Nanobody design against a Verrucomicrobiota anti-sigma factor antagonist

Target, an anti-sigma factor antagonist from Verrucomicrobiota: MQITKSEQGSWVVLTLVGKLDNTGAAELEAALLPLLTGGSVVLDFTEIEYVASSGFRALMVGLKQQTANQGRFVLAAMSEPVRRFFDIAGLGRVFKIVNTVQSVVDGGV

Starting nanobody (both chains are numbered sequentially): QVQLQESGGGLVQPGGSLRLSCAASGRIPDGALTSWFRQAPGKEREFVATADRDGDFAFYADSVQGRFTVSRDNAKNTVYLQMNSLKPEDTAVYYCAIVGLGYHRGIIAYWGQGTQVTVSS

Co-folded model of the target and the binder:
């Protein structure tokens, strides 16, 4: 999985490309760790093809740590199948999920 | 194709405990989650807990946090929900589900038939 970090306003944007499988989840968790400091982080799922259960673990680490640090942790731009997977798994209301990265940057969460 | 069978439901007094089992027949897809849901009469199905296959991750609804615990026996292809300090509000039919995402962007979801839990004096 390719992970690209950028900044837009006060938001750190992580652009994710490929598969959030066991390897991708480990890569995501490593990329997230230095960012979980109480700032504002948004993950761009535009190019995510697949999410496995290990991906949910990495995302929950991010959410729990940012919550503890009073930071923001937002997921953006999921395809319909990925979003439905979150919903049927019972995690669709756990995360702040928005349609586009732009909506987060423009209006806050 | 996976078939799920819940068991362990029953009638219990407030403050009591039950352990639900969700036994899977067939191969559980790699990367799938096992989730527990419940549905009380006249209410919508409510998330209870989810856990990954490897047992390193579990997440609980706020209403059950600290009282319910998910565990797993991979040799038996079975997931458990330990329910402690049960309250009348926990009365529902409990369902397990195995949920994953296929490589063709399709949802893979298998549901059990449900087991009744009744918490009453």
């Amino acid at each position: 999985m390719q992970i690209t970090k950028s900044e837009q306003g006060s938001w750190v944007v992580l652009t994710l490309v490929g598969k959030l499988d066991n390897t991708g989840a480990a890569e995501l968790e490593a990329a997230l760790l230095p960012l979980l400091t109480g700032g504002s982080v948004v993950l761009d799922f535009t190019e995510i093809e697949y999410v496995a259960s290990s991906g949910f673990r990495a995302l929950m680490v991010g959410l729990k740590q940012q919550t503890a640090n009073q930071g923001r942790f937002v997921l953006a731009a999921m395809s319909e199948p990925v979003r439905r997977f979150f919903d049927i798994a019972g995690l669709g209301r756990v995360f702040k999920i928005v349609n586009t990265v732009q909506s987060v940057v423009d209006g806050g969460v | 194709q996976v078939q799920l069978q819940e068991s362990g439901g029953g009638l219990v007094q407030p403050g009591g405990s039950l352990r639900l089992s969700c036994a899977a027949s067939g191969r559980i897809p790699d990367g799938a989650l096992t989730s527990w849901f419940r549905q009380a009469p006249g209410k919508e199905r409510e998330f209870v807990a989810t856990a990954d296959r490897d047992g390193d991750f579990a997440f609980y609804a706020d209403s059950v946090q600290g009282r319910f615990t998910v565990s797993r026996d991979n040799a038996k292809n079975t997931v458990y929900l330990q329910m402690n300090s049960l309250k009348p509000e926990d009365t529902a039919v409990y369902y397990c589900a195995i949920v994953g995402l296929g490589y063709h962007r399709g949802i893979i979801a298998y549901w059990g038939q449900g087991t009744q839990v009744t918490v009453s004096s």

Every structure and binding outcome here is a computed prediction, not a measurement.

Variant 1. The binder takes leucine in place of Gly31, tryptophan in place of Leu33, isoleucine in place of Gly100 and tyrosine in place of Arg105. Predicted affinity is far lower than for the starting design, which is kept. Originally, Gly31 in CDR1 makes a backbone-to-backbone hydrogen bond with target Ser53, and Leu33 rests against target Ser53 and Phe56. The added bulk may crowd this patch, but the variant's placement is too uncertain to tell.

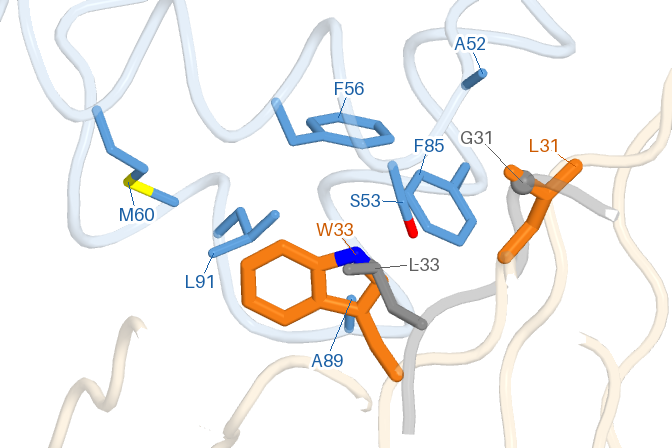
Tryptophan in place of Leu33 and leucine in place of Gly31 near target Ser53 and Phe56, with old side chains gray, new ones orange and target residues blue. These views use one predicted model apiece and draw its polar contacts as dashes; only those that persist from model to model count as bonds in the text.

Variant 2. With glutamate in place of Arg53 and arginine in place of Tyr103, predicted affinity is lower, so neither is kept. In CDR3, Tyr103 lies against target Lys19 and Tyr50. Arginine retains the Tyr50 contact but brings a positive charge near the lysine, a possible cost. Binder position 53, previously without a steady contact, only grazes target Ser53.

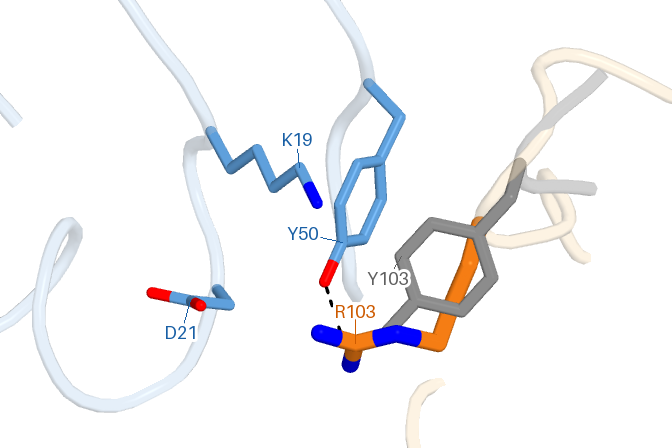
Arginine in place of Tyr103, with target Lys19, Asp21 and Tyr50.

Variant 3. Leucine in place of Gly31 and methionine in place of Leu33 give lower predicted affinity than the start. No reliable binding arrangement emerges, so mutations in CDR1 alone can unsettle the modelled complex. Glycine allows close backbone approach, which leucine might hinder, though methionine could also be responsible.

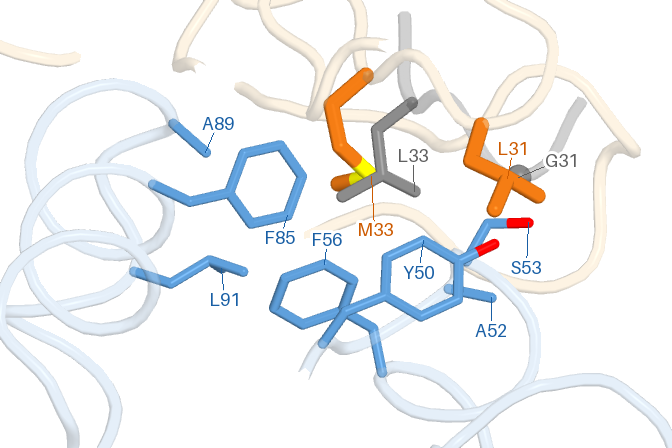
Methionine in place of Leu33 and leucine in place of Gly31, near target Ala52, Ser53 and Phe56.

Variant 4. Here the binder has glutamate in place of Asp56, serine in place of Leu101, leucine in place of Gly102 and isoleucine in place of Ala109. Predicted affinity is lower. Leu101 in CDR3 sits among target Tyr50, Pro81, Val82 and Phe85, whereas the small, polar serine reaches only the aromatic residues. Glu56 still touches target Arg57 but lacks the aspartate's salt bridge. These losses plausibly outweigh the closer contact of Ile109 with target Ile88.

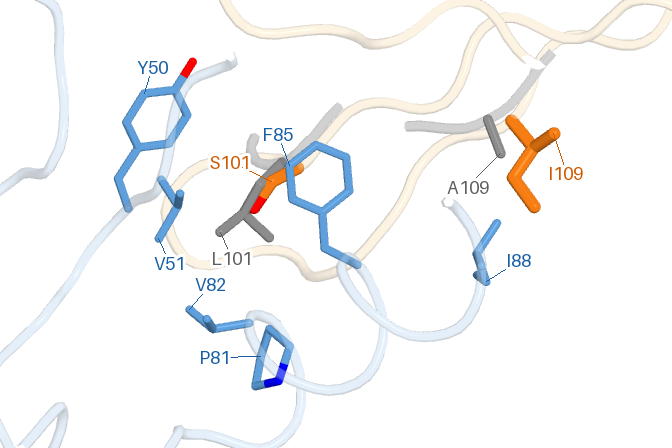
Serine in place of Leu101 and isoleucine in place of Ala109, with target Tyr50, Pro81, Val82, Phe85 and Ile88.

Variant 5. Alanine in place of both Asp30 and Gly31 leaves predicted affinity lower. The backbone hydrogen bond to target Ser53 survives, and binder position 30 remains marginal to the interface. Binder Tyr103 loses contact with target Lys19, but the contacts offer no clear explanation.

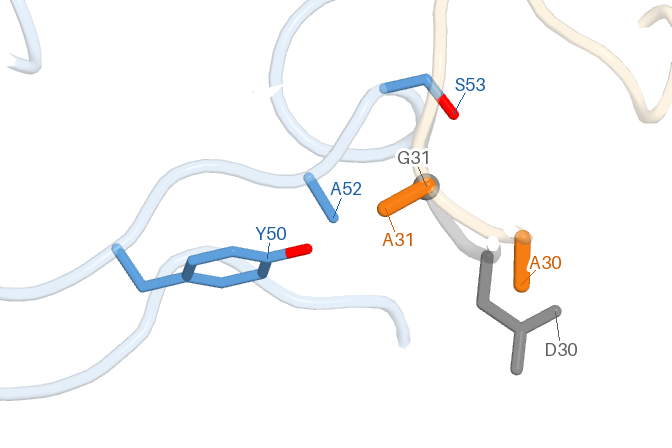
Alanine in place of Gly31 and Asp30, with target Tyr50, Ala52 and Ser53.

Variant 6. With glycine in place of Asp52 and aspartate in place of Tyr103, predicted affinity is about the same, and the start remains the best design so far. Asp103 gives up the tyrosine's contacts and forms no salt bridge with target Lys19. Binder Leu101 also loses target Val82, while binder Phe57 gains target Ser53. Tyr103 therefore seems dispensable, unless Gly52 compensates.

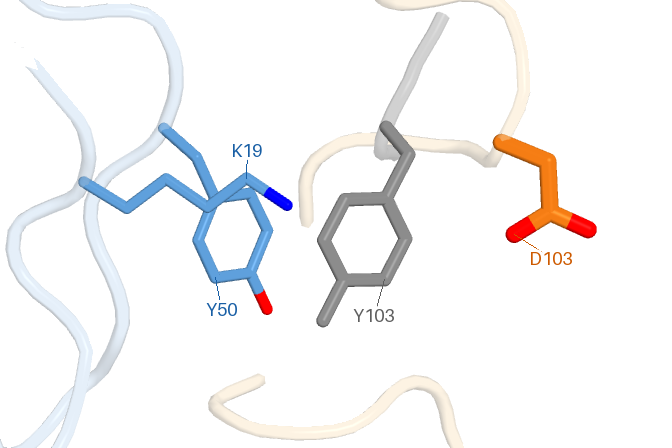
Aspartate in place of Tyr103, with target Lys19 and Tyr50.

Variant 7. The mutations are glutamate in place of Gly31, tyrosine in place of Ser35, isoleucine in place of Phe59 and glutamate in place of Gly100. Predicted affinity is much lower, and the binder's position cannot be trusted. In the starting design, Ser35 hydrogen-bonds to the backbone of target Ala89, and Phe59 covers target Met60, Leu91 and Val94. Tyrosine may be too large for the first role, and isoleucine too short for the second.

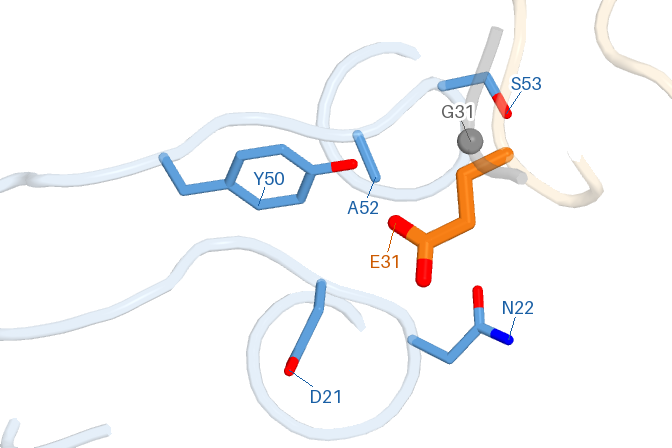
Glutamate in place of Gly31 near target Asp21, Asn22 and Ser53, with the variant laid onto the earlier design's pose.

Variant 8. Tyrosine in place of Ala32 and histidine in place of Arg53 yield higher predicted affinity, making this the best design so far. The contacts do not explain the gain. Binder position 32 only brushes target Ser53 before and after, and binder position 53 has no steady partner with either side chain.

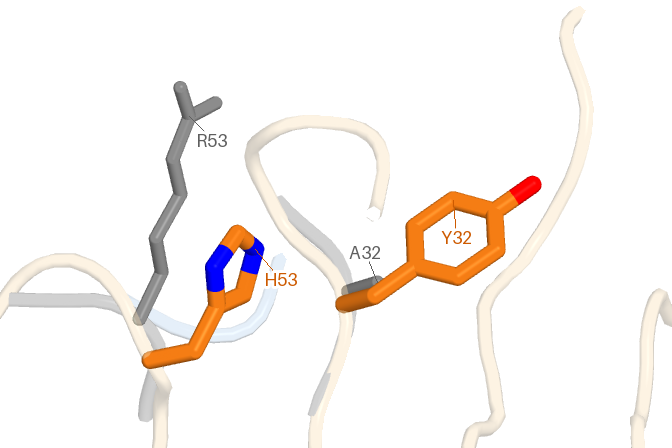
Tyrosine in place of Ala32 and histidine in place of Arg53, with no target residue close enough to be drawn.

Variant 9. With methionine in place of Leu101 and valine in place of Ile107, predicted affinity is higher than for variant 8, and both are carried forward. Met101 keeps the leucine's contacts and adds target Val51. Val107 stays against target Arg84 and Phe85, exchanging Ile88 for Pro81. A flexible methionine and a smaller valine may together fit this largely nonpolar surface better.

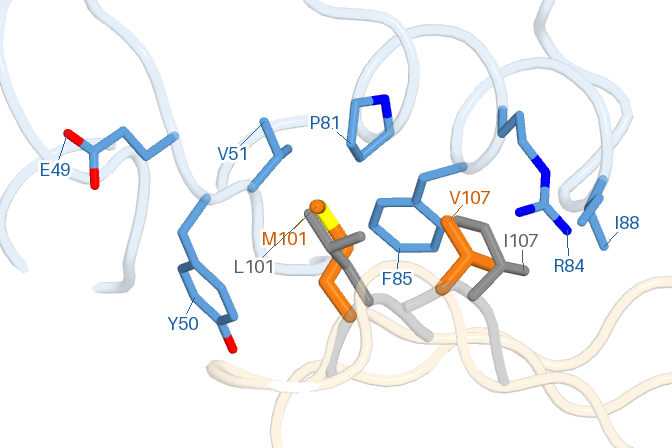
Methionine in place of Leu101 and valine in place of Ile107, with target Tyr50, Val51, Pro81, Arg84, Phe85 and Ile88.

Variant 10. The binder receives proline in place of Thr50, tyrosine in place of Phe57, serine in place of Gly100 and isoleucine in place of Tyr103. Predicted affinity is far lower than for variant 9. Phe57 in CDR2 lies against target Phe56, Arg57, Met60 and Leu91, but the tyrosine meets Val61 instead. Binder positions 50 and 59 both lose target Leu91, and Ile103 has no steady partner. Losing so much hydrophobic contact is a likely cause.

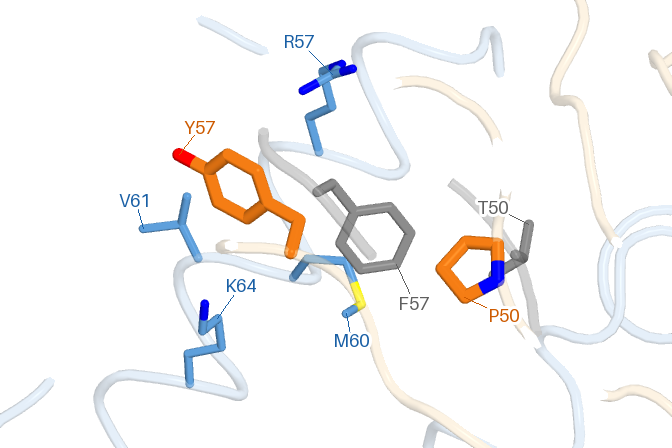
Tyrosine in place of Phe57 and proline in place of Thr50, with target Arg57, Met60, Val61 and Lys64 and the old binder laid onto the new pose.

Variant 11. Glutamine in place of both Gly31 and Tyr103, leucine in place of Val99 and valine in place of Gly100 make predicted affinity much lower. Gln31 hydrogen-bonds to target Asn22, Ser53 and Ser54, and Gln103 to target Lys19. However, Leu99 loses the valine's contact with target Phe85, binder Ser35 loses its bond to target Ala89, and binder Thr50 and Phe57 leave target Leu91. The new hydrogen bonds apparently cannot pay for this disruption.

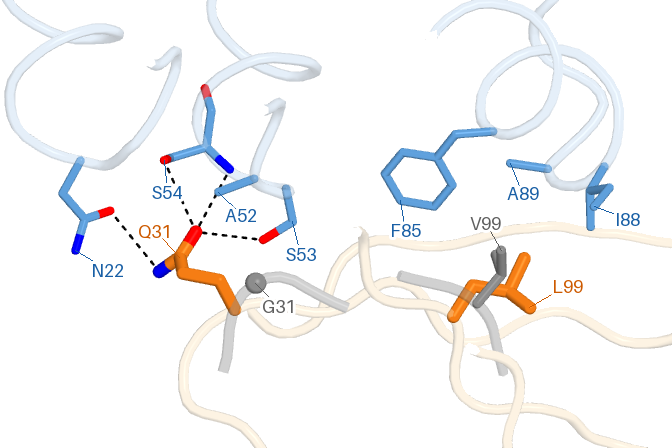
Glutamine in place of Gly31 and leucine in place of Val99, with target Asn22, Ser53, Ser54, Phe85, Ile88 and Ala89.

Variant 12. This one has tyrosine in place of Leu33, aspartate in place of Gly55, valine in place of Phe57 and phenylalanine in place of Tyr103. Predicted affinity is far lower, and no dependable pose is found. In the best design so far, Leu33 nestles against target Ser53, Phe56 and Phe85. Tyrosine may overfill that space, while Val57 may fall short of the surface that phenylalanine covers.

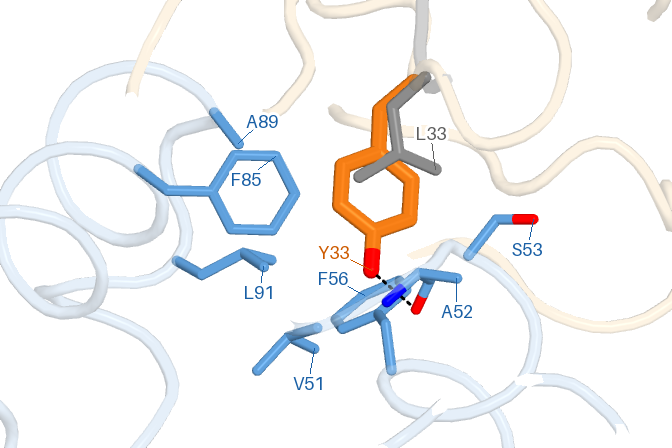
Tyrosine in place of Leu33, with target Ser53, Phe56, Phe85 and Leu91.

Variant 13. Predicted affinity is lower with tyrosine in place of Gly100 and arginine in place of Tyr103. The new ring at binder position 100 only skims target Phe85, as glycine does, and Arg103 holds neither target Lys19 nor Tyr50. Binder Phe57 also slips off target Phe56 and Leu91. The variant seems to shed contacts without replacing them.

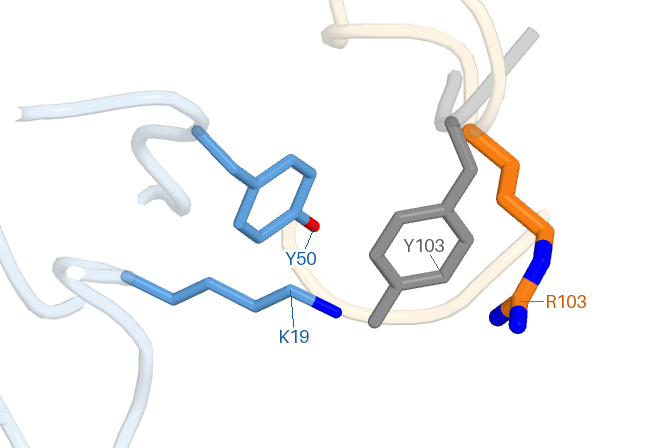
Arginine in place of Tyr103, with target Lys19 and Tyr50.

Variant 14. Arginine in place of Tyr103, together with glycine in place of Arg105, leaves predicted affinity essentially unchanged, and variant 9 stays the best design so far. Arg103 again lacks a steady partner, while Gly105 comes into faint contact with target Glu49 and Pro81. As in variant 6, the contacts of binder Tyr103 appear expendable.

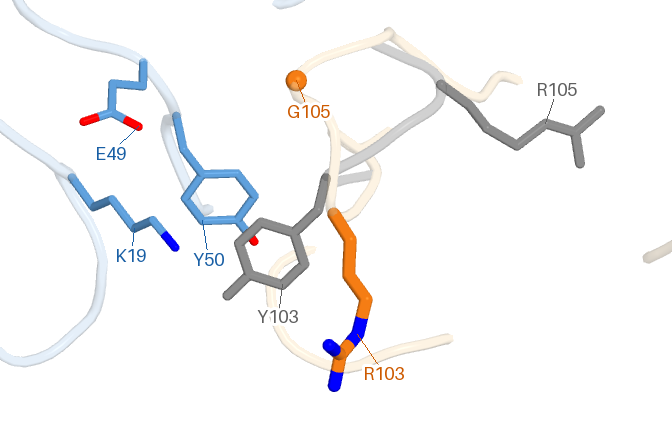
Arginine in place of Tyr103 and glycine in place of Arg105, with target Lys19, Glu49 and Tyr50.

Variant 15. The binder takes glutamate in place of His53, isoleucine in place of Gly100, threonine in place of Gly102 and arginine in place of Tyr103. Predicted affinity is higher, and this becomes the best design so far. Glu53 gains a hydrogen bond to target Ser53, and Arg103 rests on target Tyr50, despite the like charge of target Lys19. Ile100 and Thr102 make only slight contact, but replacing glycines may stiffen CDR3. Binder Phe47, Thr50 and Arg105 gain contacts with target Arg93, Ala89 and Pro81, respectively, while binder Phe57 and Phe59 lose some packing. Glu53 and Arg103 also appear in variant 2, where predicted affinity is lower, so context evidently matters.

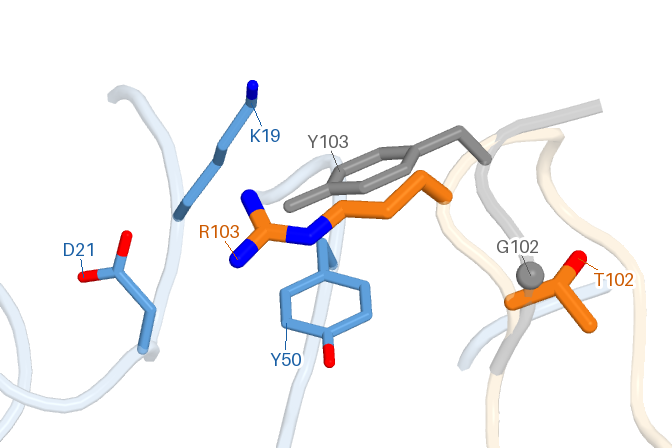
Arginine in place of Tyr103 and threonine in place of Gly102, with target Lys19, Asp21 and Tyr50.

Variant 16. Isoleucine in place of Val99 and aspartate in place of Ala109 give lower predicted affinity than variant 15. Ile99 keeps the valine's contacts with target Phe85, Ile88 and Ala89. Asp109 presses against target Ile88, which alanine only grazes. Putting a charge against this nonpolar side chain may be costly, although the larger Ile99 could contribute.

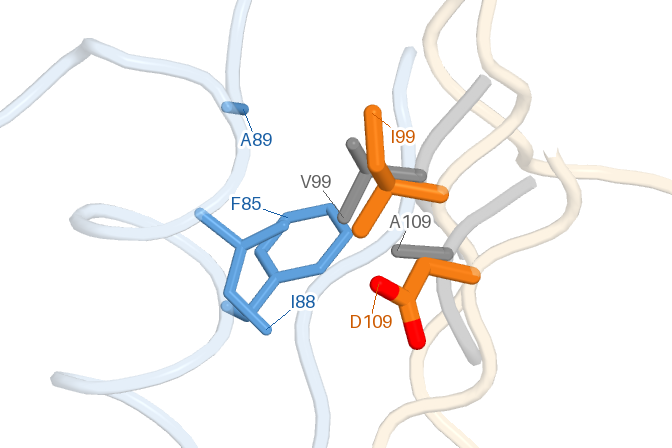
Isoleucine in place of Val99 and aspartate in place of Ala109, with target Phe85, Ile88 and Ala89.

Variant 17. With tryptophan in place of Leu33 and isoleucine in place of Ser35, predicted affinity is much lower. Trp33 extends the leucine's reach to target Ala89 and Leu91, but Ile35 has no hydroxyl to bond with the Ala89 backbone. Binder Glu53 loses its bond to target Ser53, and binder Thr50 leaves target Leu91. The larger side chains probably shift the binder, at a cost that new contacts, including a salt bridge from binder Asp56 to target Arg57, do not offset.

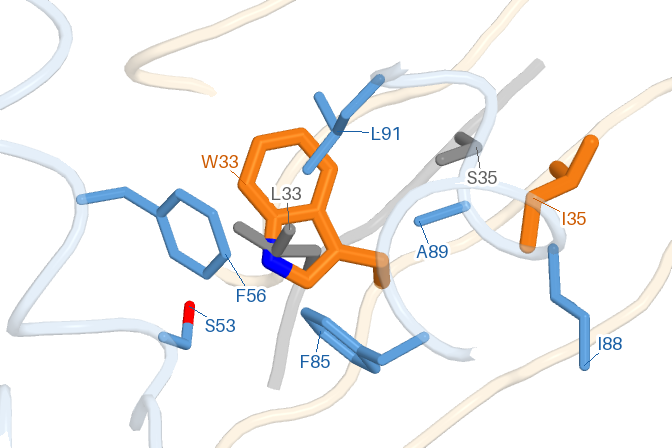
Tryptophan in place of Leu33 and isoleucine in place of Ser35, with target Ser53, Phe56, Phe85, Ile88, Ala89 and Leu91.

Variant 18. Leucine in place of Phe57 and tyrosine in place of Phe59 leave predicted affinity about level, and neither is kept. Leu57 retains target Arg57 and adds target Phe56 and Met60. Tyr59, like phenylalanine, covers target Met60, Leu63 and Val94. This surface seems to tolerate similar side chains that preserve the packing.

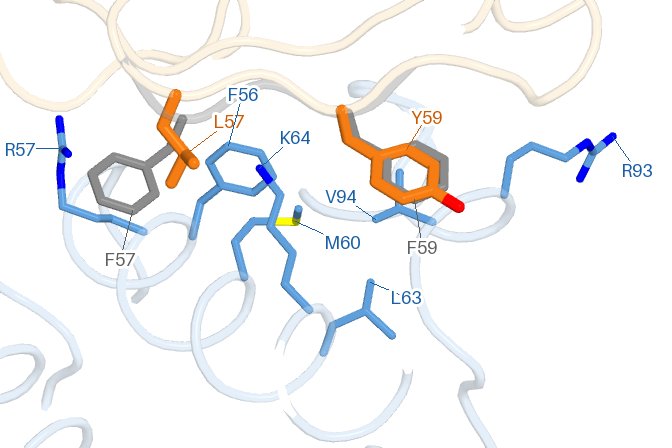
Tyrosine in place of Phe59 and leucine in place of Phe57, with target Phe56, Arg57, Met60, Leu63 and Val94.

The best design overall is variant 15, with a confidently modelled interface and far higher predicted affinity than the start. It carries the mutations to Tyr32, Glu53, Ile100, Met101, Thr102, Arg103 and Val107.

Final nanobody: QVQLQESGGGLVQPGGSLRLSCAASGRIPDGYLTSWFRQAPGKEREFVATADEDGDFAFYADSVQGRFTVSRDNAKNTVYLQMNSLKPEDTAVYYCAIVIMTRHRGVIAYWGQGTQVTVSS

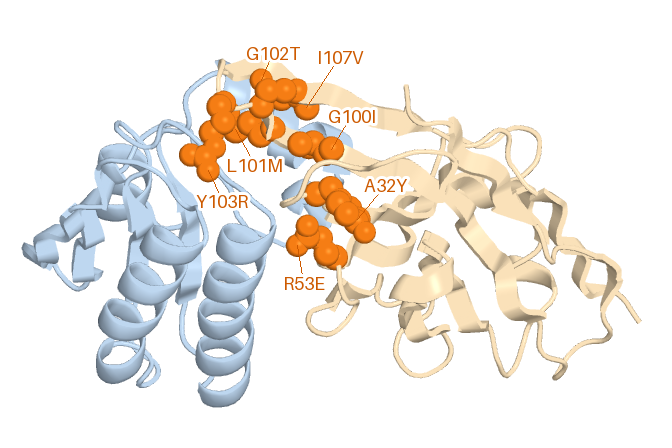
The whole final complex, with the target pale blue, the binder pale orange and side chains that differ from the start as orange spheres.

For this target, the predictions favor close nonpolar packing, though mutations always come in groups and individual roles are inferred. Around target Phe85, they favor moderately sized hydrophobic side chains: binder Leu33, Val99, Val107 and Met101, which also reaches target Tyr50, Pro81 and Val82. An aromatic ring at binder position 59 suits target Met60, Leu63 and Val94, with phenylalanine or leucine at binder position 57 beside target Arg57. Binder framework residues Phe37 and Phe47 cover target Gly90.

The favored polar contacts join the backbone of binder Gly31 and the side chain of Glu53 to target Ser53, and the small hydroxyl side chains of binder Ser35 and Thr50 to the backbone of target Ala89. Binder position 103 is comparatively tolerant. The predictions argue against replacing binder Gly31, putting bulk at positions 33 or 35 or proline at 50, making position 101 small and polar, or setting a charge against target Ile88. They also disfavor adding contacts at the expense of the central packing.